Side-chain changes in a minibinder against a bacterial PD(D/E)XK endonuclease domain-containing protein

The starting design is an 82-residue minibinder that lays its third and fourth helices across strands and loops of its target, a bacterial PD(D/E)XK endonuclease domain-containing protein. Every structure and binding outcome here is computed, not measured.

Target sequence: MFARVPYADLNSRQRENYNFHKLAARMADYGFNCIRLTDDWQGADFIAVHVDGETFLKVQLKGRLVIDRKYLGKQIYVAFLHGDEAYLYDHDAFVRHLETNGLIGDASVTWHDKGFRSWPSPPAWAITYLQDYRISA

Starting design: QSAAEIAAEVARLIKKIIIEVYGEEDPGEDFANRHFGSLEAYENFLALLASVYQEAHRLGLTQKQIENLLKWLARLEKKANQ

The two are predicted to dock like this:
């Protein structure tokens, strides 16, 4: 018999592994096999390979919703877990959405100065956007 | 098939893919310096391709699917270095 372990009791490396297995299981329903990379090659934590043998994704797995200038132009998908949901979004398309709709806002100082922004919890407008990018169980 | 024979087969496949993607028949140290900036960077990328081959093979991808995957990686690397 094995006890459940609360996510809060995991260290950061253990949480990364937990998130990967949870995400990978959901991606399997969409036909993807996920191959972890040992180094951060071109900003990717893993590659996703579709059973069609022709669709491949570079994926960065994060603990939260993020944008990062270092991913621009690199065809990176970002995945994260929030509550019981998994999201997989095209990074550059998300950045374009934010810019087009004026949603970078006050956080634009961090984005323009440091080239990075994350949200500890996705705001309501982001959840609305992300509904189309859910990886459903 | 021995481990050495499998490794040789993987090395041959990777070299074939590099030749195909870059269009140069003899990818040696000069090639590495021009396209990757150093021999070390080139060898690190070859190691990445070998690692992905191993994982893809373990996951049950066919040889054709593995070839397509490695070509995709090489094309992305070439684009990133331009």
């Amino acid at each position: 018999m094995f006890a459940r372990v609360p996510y809060a009791d995991l260290n950061s490396r253990q949480r990364e592994n937990y998130n990967f297995h949870k995400l990978a299981a959901r991606m399997a329903d969409y036909g993807f096999n996920c191959i972890r990379l040992t180094d951060d090659w071109q900003g990717a934590d893993f590659i996703a390979v579709h059973v069609d043998g022709e669709t491949f994704l570079k994926v960065q797995l994060k603990g939260r919703l993020v944008i990062d200038r270092k991913y621009l132009g690199k065809q990176i998908y970002v995945a994260f877990l929030h509550g019981d949901e998994a999201y997989l979004y095209d990074h550059d398309a998300f950045v374009r959405h934010l810019e087009t709709n004026g949603l970078i806002g006050d956080a634009s100082v961090t984005w323009h100065d440091k080239g990075f922004r994350s949200w500890p919890s996705p705001p309501a407008w982001a959840i609305t956007y992300l509904q189309d990018y859910r990886i459903s169980a | 098939q021995s481990a050495a024979e499998i490794a040789a087969e993987v090395a041959r496949l990777i070299k074939k893919i590099i030749i195909e993607v870059y269009g140069e028949e003899d990818p040696g140290e000069d090639f590495a310096n021009r396209h990757f900036g150093s021999l070390e960077a080139y060898e690190n990328f070859l190691a990445l391709l070998a690692s992905v081959y191993q994982e893809a093979h373990r996951l049950g991808l066919t040889q054709k699917q593995i070839e397509n995957l490695l070509k995709w990686l090489a094309r992305l690397e070439k684009k990133a270095n331009q």

The binder's Leu69 and Trp72 cover a hydrophobic patch around target Ile47, Val49 and Phe56. Binder residues from both helices surround target Trp41, in a loop, and helix 3 also reaches target Asn33 and Ile35.

The first step is L76E, in helix 4, where leucine rests against target Trp41 and Lys58. The predicted outcome for engagement of the target is a large improvement. Glutamate keeps the Trp41 contact and a backbone hydrogen bond to target Gln42, and adds a salt bridge with Lys58. Pairing that charge probably explains the gain, and L76E is carried forward.

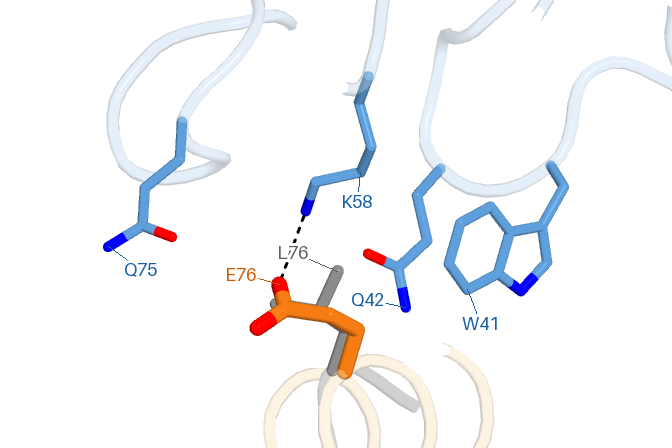
L76E beside target Trp41, Gln42 and Lys58, with the old side chain gray, the new one orange and target residues blue. Here and below, any dashes link polar atoms that lie close in one sampled model; the text counts only contacts that most of the models share.

V52M+L73R replaces a helix 3 valine touching target Ile47 and a helix 4 leucine touching target Trp41. Predicted binding is far down against the best design so far. Methionine adds target Leu37 and arginine still meets Trp41, but binder Leu48 and Glu76 lose that ring. Crowding or a misplaced charge could be responsible.

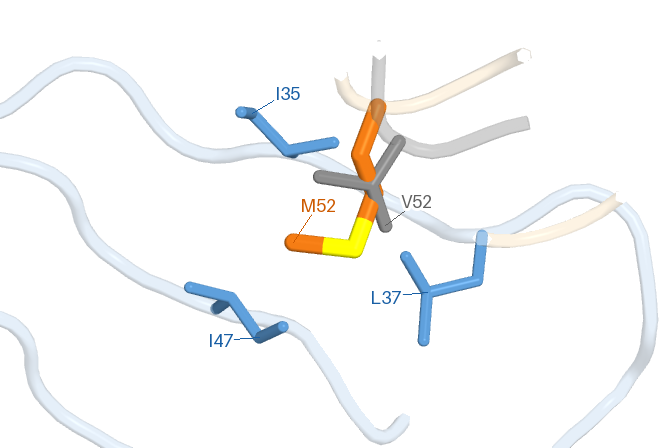
V52M with target Ile35, Leu37 and Ile47.

W72R+E77F changes the tryptophan spanning target Trp41, Ile47 and Phe56 through Lys58, and a helix 4 glutamate hydrogen-bonded to Trp41. In the model, this variant looks like a far worse binder. Arginine keeps only Phe56 from that patch and bonds to the backbone of target Glu54, while phenylalanine trades the hydrogen bond for packing. Either loss may matter.

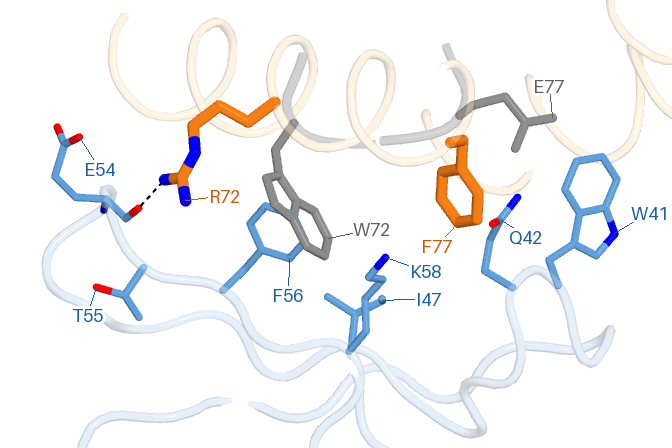
W72R+E77F with target Trp41, Gln42, Ile47, Glu54 and Phe56.

L59F enlarges a helix 3 leucine lying on target Asn33 and Ile35. The computed outcome is essentially no change. Phenylalanine meets the same residues, so its extra bulk seems to offer little.

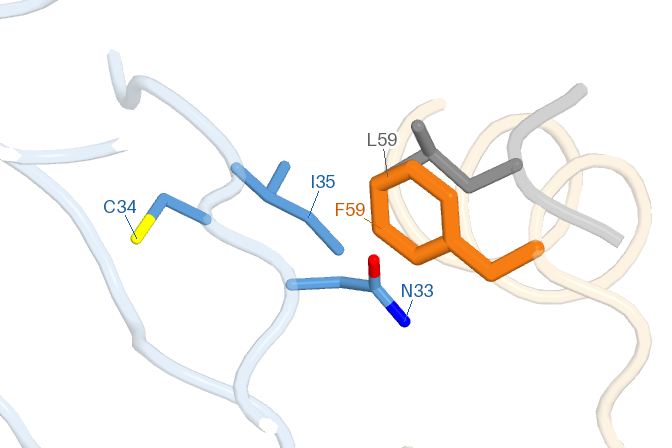
L59F with target Asn33, Cys34 and Ile35.

V52L lengthens the valine that touches target Ile47. Predicted binding is flat. Leucine contacts target Ile35 instead, apparently an even exchange of hydrophobic partners.

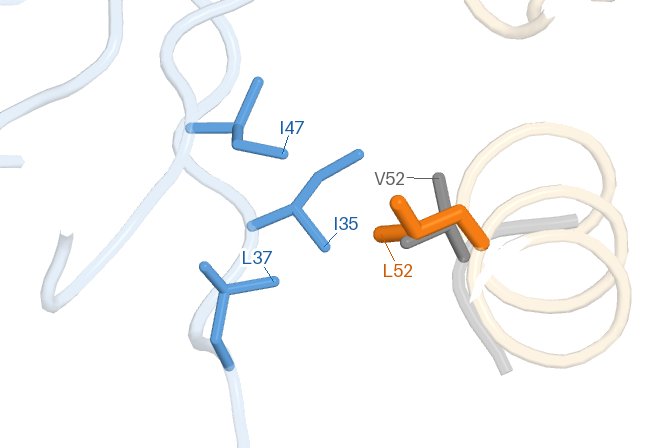
V52L with target Ile35, Leu37 and Ile47.

N68L+E77M replaces a helix 4 asparagine that grazes target Gly53 and Phe56, along with the glutamate bonded to target Trp41. The variant is modelled as a worse binder. Leucine remains marginal, and methionine lies against Trp41 without the hydrogen bond. That missing bond is a plausible cause, though the pair cannot be separated.

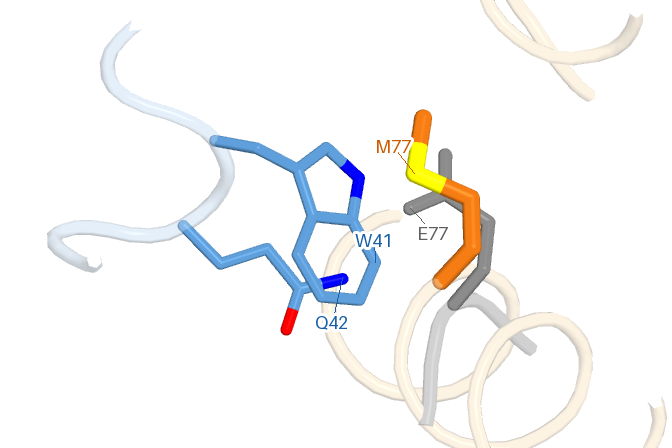
E77M with target Trp41 and Gln42.

L59M+W72L alters the leucine on target Asn33 and Ile35 and the tryptophan over the hydrophobic patch. The predicted result is a large loss. Methionine exchanges Ile35 for target Val49 and Val51, while the new leucine reaches only target Glu54. Uncovering the patch probably costs the most.

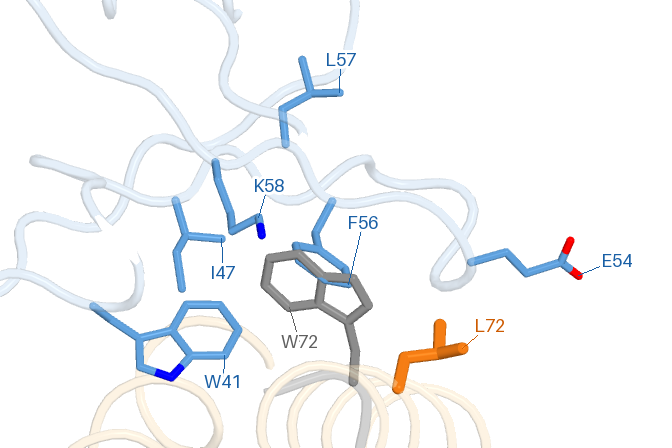
W72L with target Trp41, Ile47, Glu54 and Phe56.

L59Q+L73I changes the leucine on target Asn33 and Ile35 and the one on target Trp41. Predicted binding is up against the best design so far. Glutamine hydrogen-bonds to the backbone of target Cys34, in a strand, and isoleucine touches target Ile47 as well as Trp41. The new bond, the wider packing or both may help, and both mutations are carried forward with L76E.

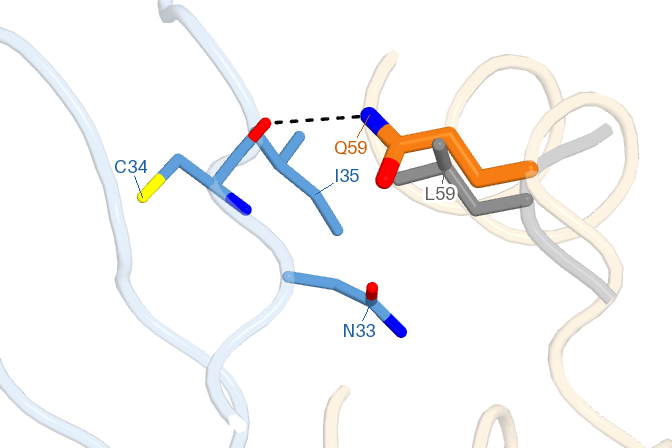
L59Q with target Asn33, Cys34 and Ile35.

Q59N+N68L shortens that glutamine and replaces binder Asn68, which now bonds to the backbone of target Gly53. This looks like a worse binder in the prediction. The new asparagine rests on target Asn33 and leucine makes only glancing contact. The backbone bonds to target Cys34 and Gly53 disappear, which likely explains the decline.

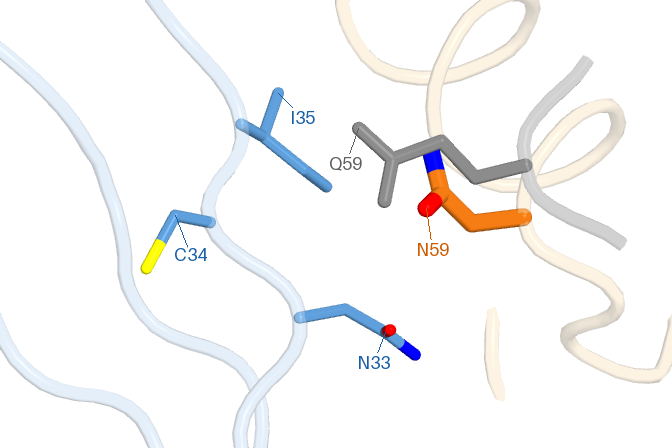
Q59N with target Asn33, Cys34 and Ile35.

E40T+L48F, both in helix 3, changes a glutamate with no lasting target contact and a leucine on target Trp41. Computed engagement is about unchanged. Threonine also stays clear of the target, and phenylalanine adds target Leu37 without evident benefit.

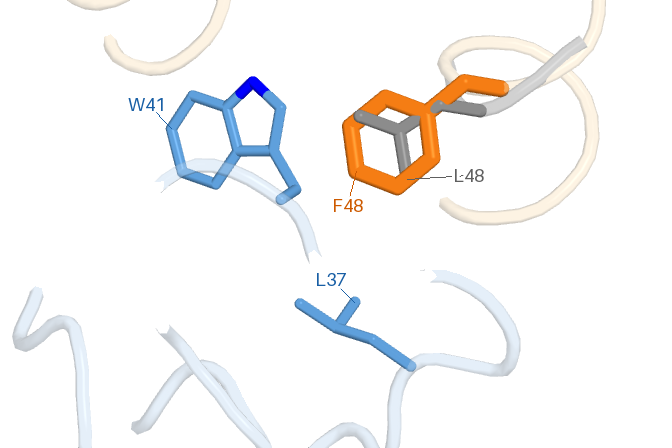
L48F with target Leu37 and Trp41.

L69I+W72Y changes the leucine on target Val49 and Phe56 and the tryptophan on target Trp41, Ile47, Phe56 and Lys58. Expected binding is down. Isoleucine keeps its predecessor's partners, but tyrosine retains only Phe56, suggesting that a smaller aromatic ring cannot span this surface.

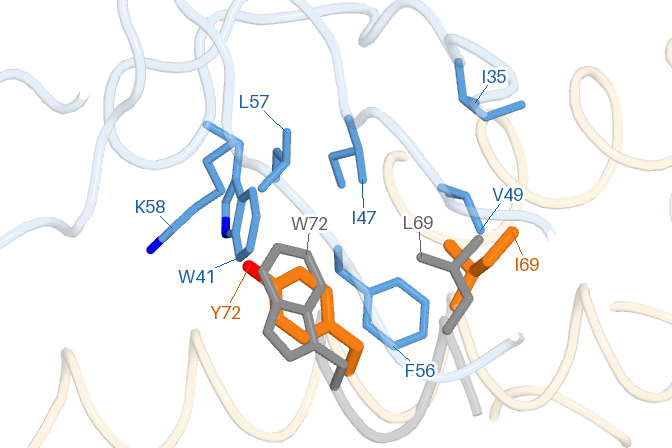
L69I+W72Y with target Trp41, Ile47, Val49 and Phe56.

The next step is L48F alone, replacing the leucine on target Trp41. The modelled variant looks neither better nor worse than the best design so far. Phenylalanine again adds target Leu37, and the matching result implies that E40T has little effect.

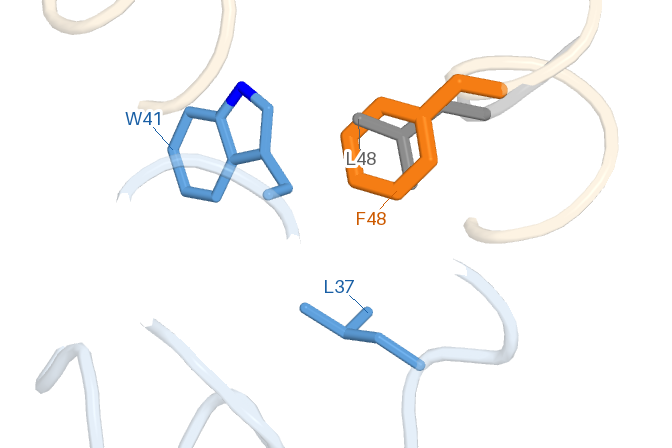
L48F beside target Leu37 and Trp41.

A56R+E76D replaces a helix 3 alanine that brushes target Ile35 and shortens the glutamate paired with target Lys58. The predicted outcome is a large loss. Arginine finds no steady partner, while aspartate keeps the salt bridge but loses the backbone bond to target Gln42. Bonds to target Cys34 and Val51 also go. Aspartate's shorter reach or arginine's bulk may shift the binder.

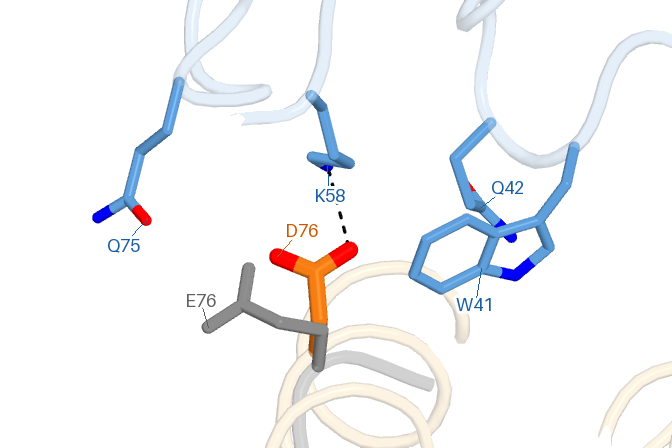
E76D with target Trp41, Gln42 and Lys58.

L48S+E76Y changes the leucine on target Trp41 and the same salt-bridging glutamate. Computed binding is far down. Serine loses touch with the target. Tyrosine packs widely and hydrogen-bonds to target Lys58 and the backbone of target Lys74, but this apparently cannot make up for the lost charge pair and leucine contact.

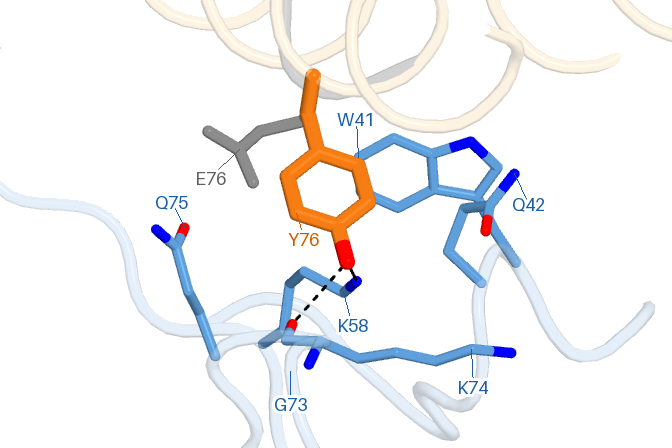
E76Y with target Trp41, Gln42, Lys58 and Lys74.

L48W puts tryptophan in place of the leucine on target Trp41. The variant is predicted to be a worse binder. Tryptophan meets target Leu37 and Trp41 just as the tolerated phenylalanine does, so these contacts do not explain the drop. It may simply be too large.

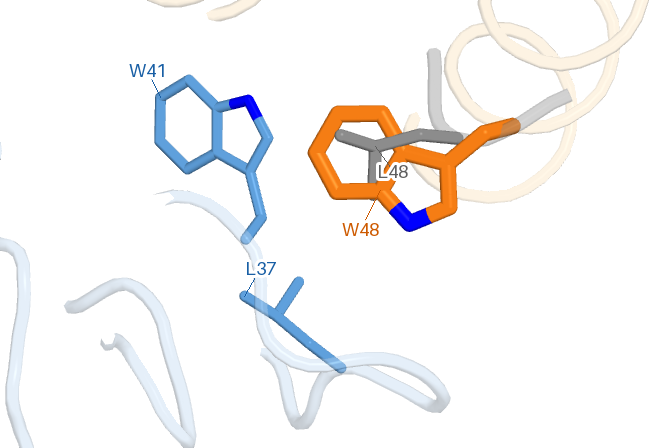
L48W with target Leu37 and Trp41.

E77Q removes the charge from the glutamate now hydrogen-bonded to target Trp41 and Gln42. The modelled outcome is no real change. Glutamine keeps the bond to Trp41, suggesting that the charge and the Gln42 bond are dispensable.

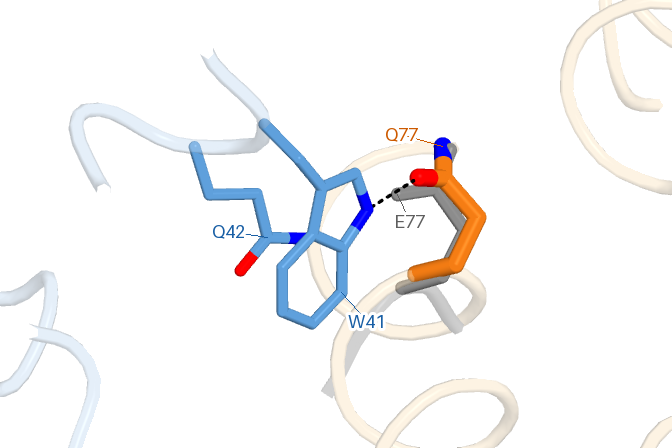
E77Q with target Trp41 and Gln42.

L69K puts lysine where leucine sits on target Val49 and Phe56. Predicted binding falls sharply. The complex cannot be modelled reliably, so the new contacts are unknown, but burying a charge on a hydrophobic patch is likely to be costly.

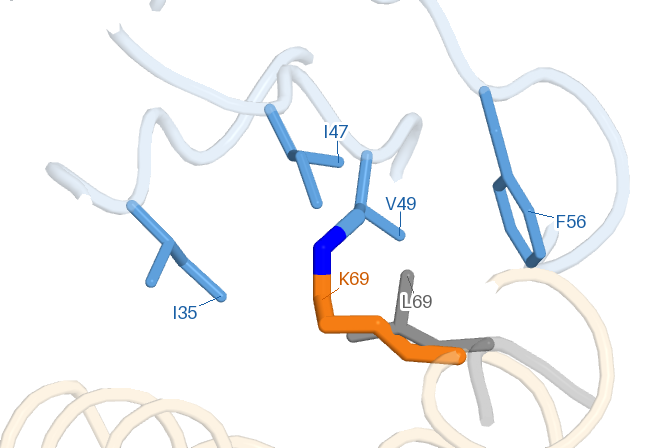
L69K with target Ile35, Ile47, Val49 and Phe56.

N68S shrinks the asparagine bonded to the backbone of target Gly53. In the prediction, it looks like neither a better nor a worse binder. Serine only skims target Gly53 and Phe56, so that bond seems to matter little. The decline with Q59N+N68L therefore more likely reflects the lost Cys34 bond or a poor fit for leucine.

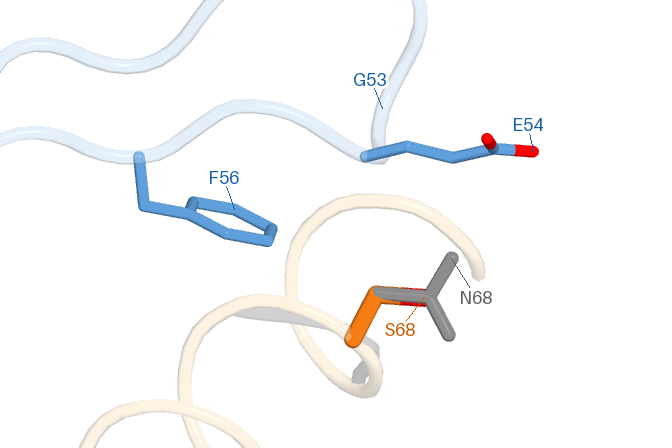
N68S with target Gly53, Glu54 and Phe56.

E77L replaces the glutamate bonded to target Trp41 and Gln42. The computed outcome for engagement is a large loss. Leucine hardly reaches either residue, and its side chain cannot hydrogen-bond. Set beside E77Q, this points to a need for a polar partner for Trp41.

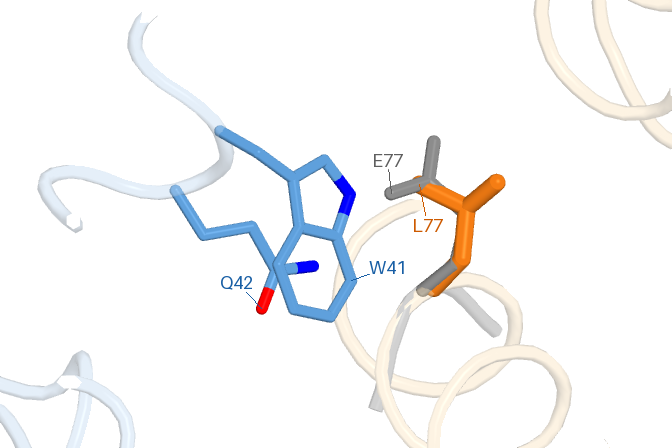
E77L with target Trp41 and Gln42.

The best design overall carries L59Q+L73I+L76E. It is predicted to bind far better than the start, and its interface is modelled with confidence.

Final design: QSAAEIAAEVARLIKKIIIEVYGEEDPGEDFANRHFGSLEAYENFLALLASVYQEAHRQGLTQKQIENLLKWIAREEKKANQ

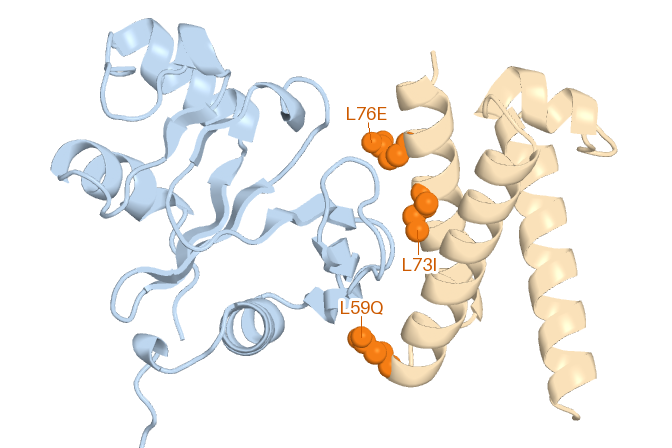
The final complex, with the target pale blue, the binder pale orange and the side chains that differ from the start as orange spheres.

For this target, the predictions favor a hydrophobic center bordered by well-placed polar groups. In the center, binder Leu69 and the broad ring of Trp72 cover the strands, while Ile73 links target Trp41 and Ile47. At the border, they favor glutamate at binder position 76 to pair with target Lys58, and glutamate or glutamine at 77 to hydrogen-bond with target Trp41. Glutamine at 59 reaches the backbone of target Cys34, though its benefit is seen only together with Ile73.

Binder positions 48, 52 and 68 tolerate modest changes, to phenylalanine, leucine and serine respectively. The predictions argue against lysine at 69, leucine at 77 and tryptophan at 48. With less certainty, because the mutations come in pairs, they also disfavor replacing Trp72 or Glu76, placing arginine at 73, or placing leucine at 68.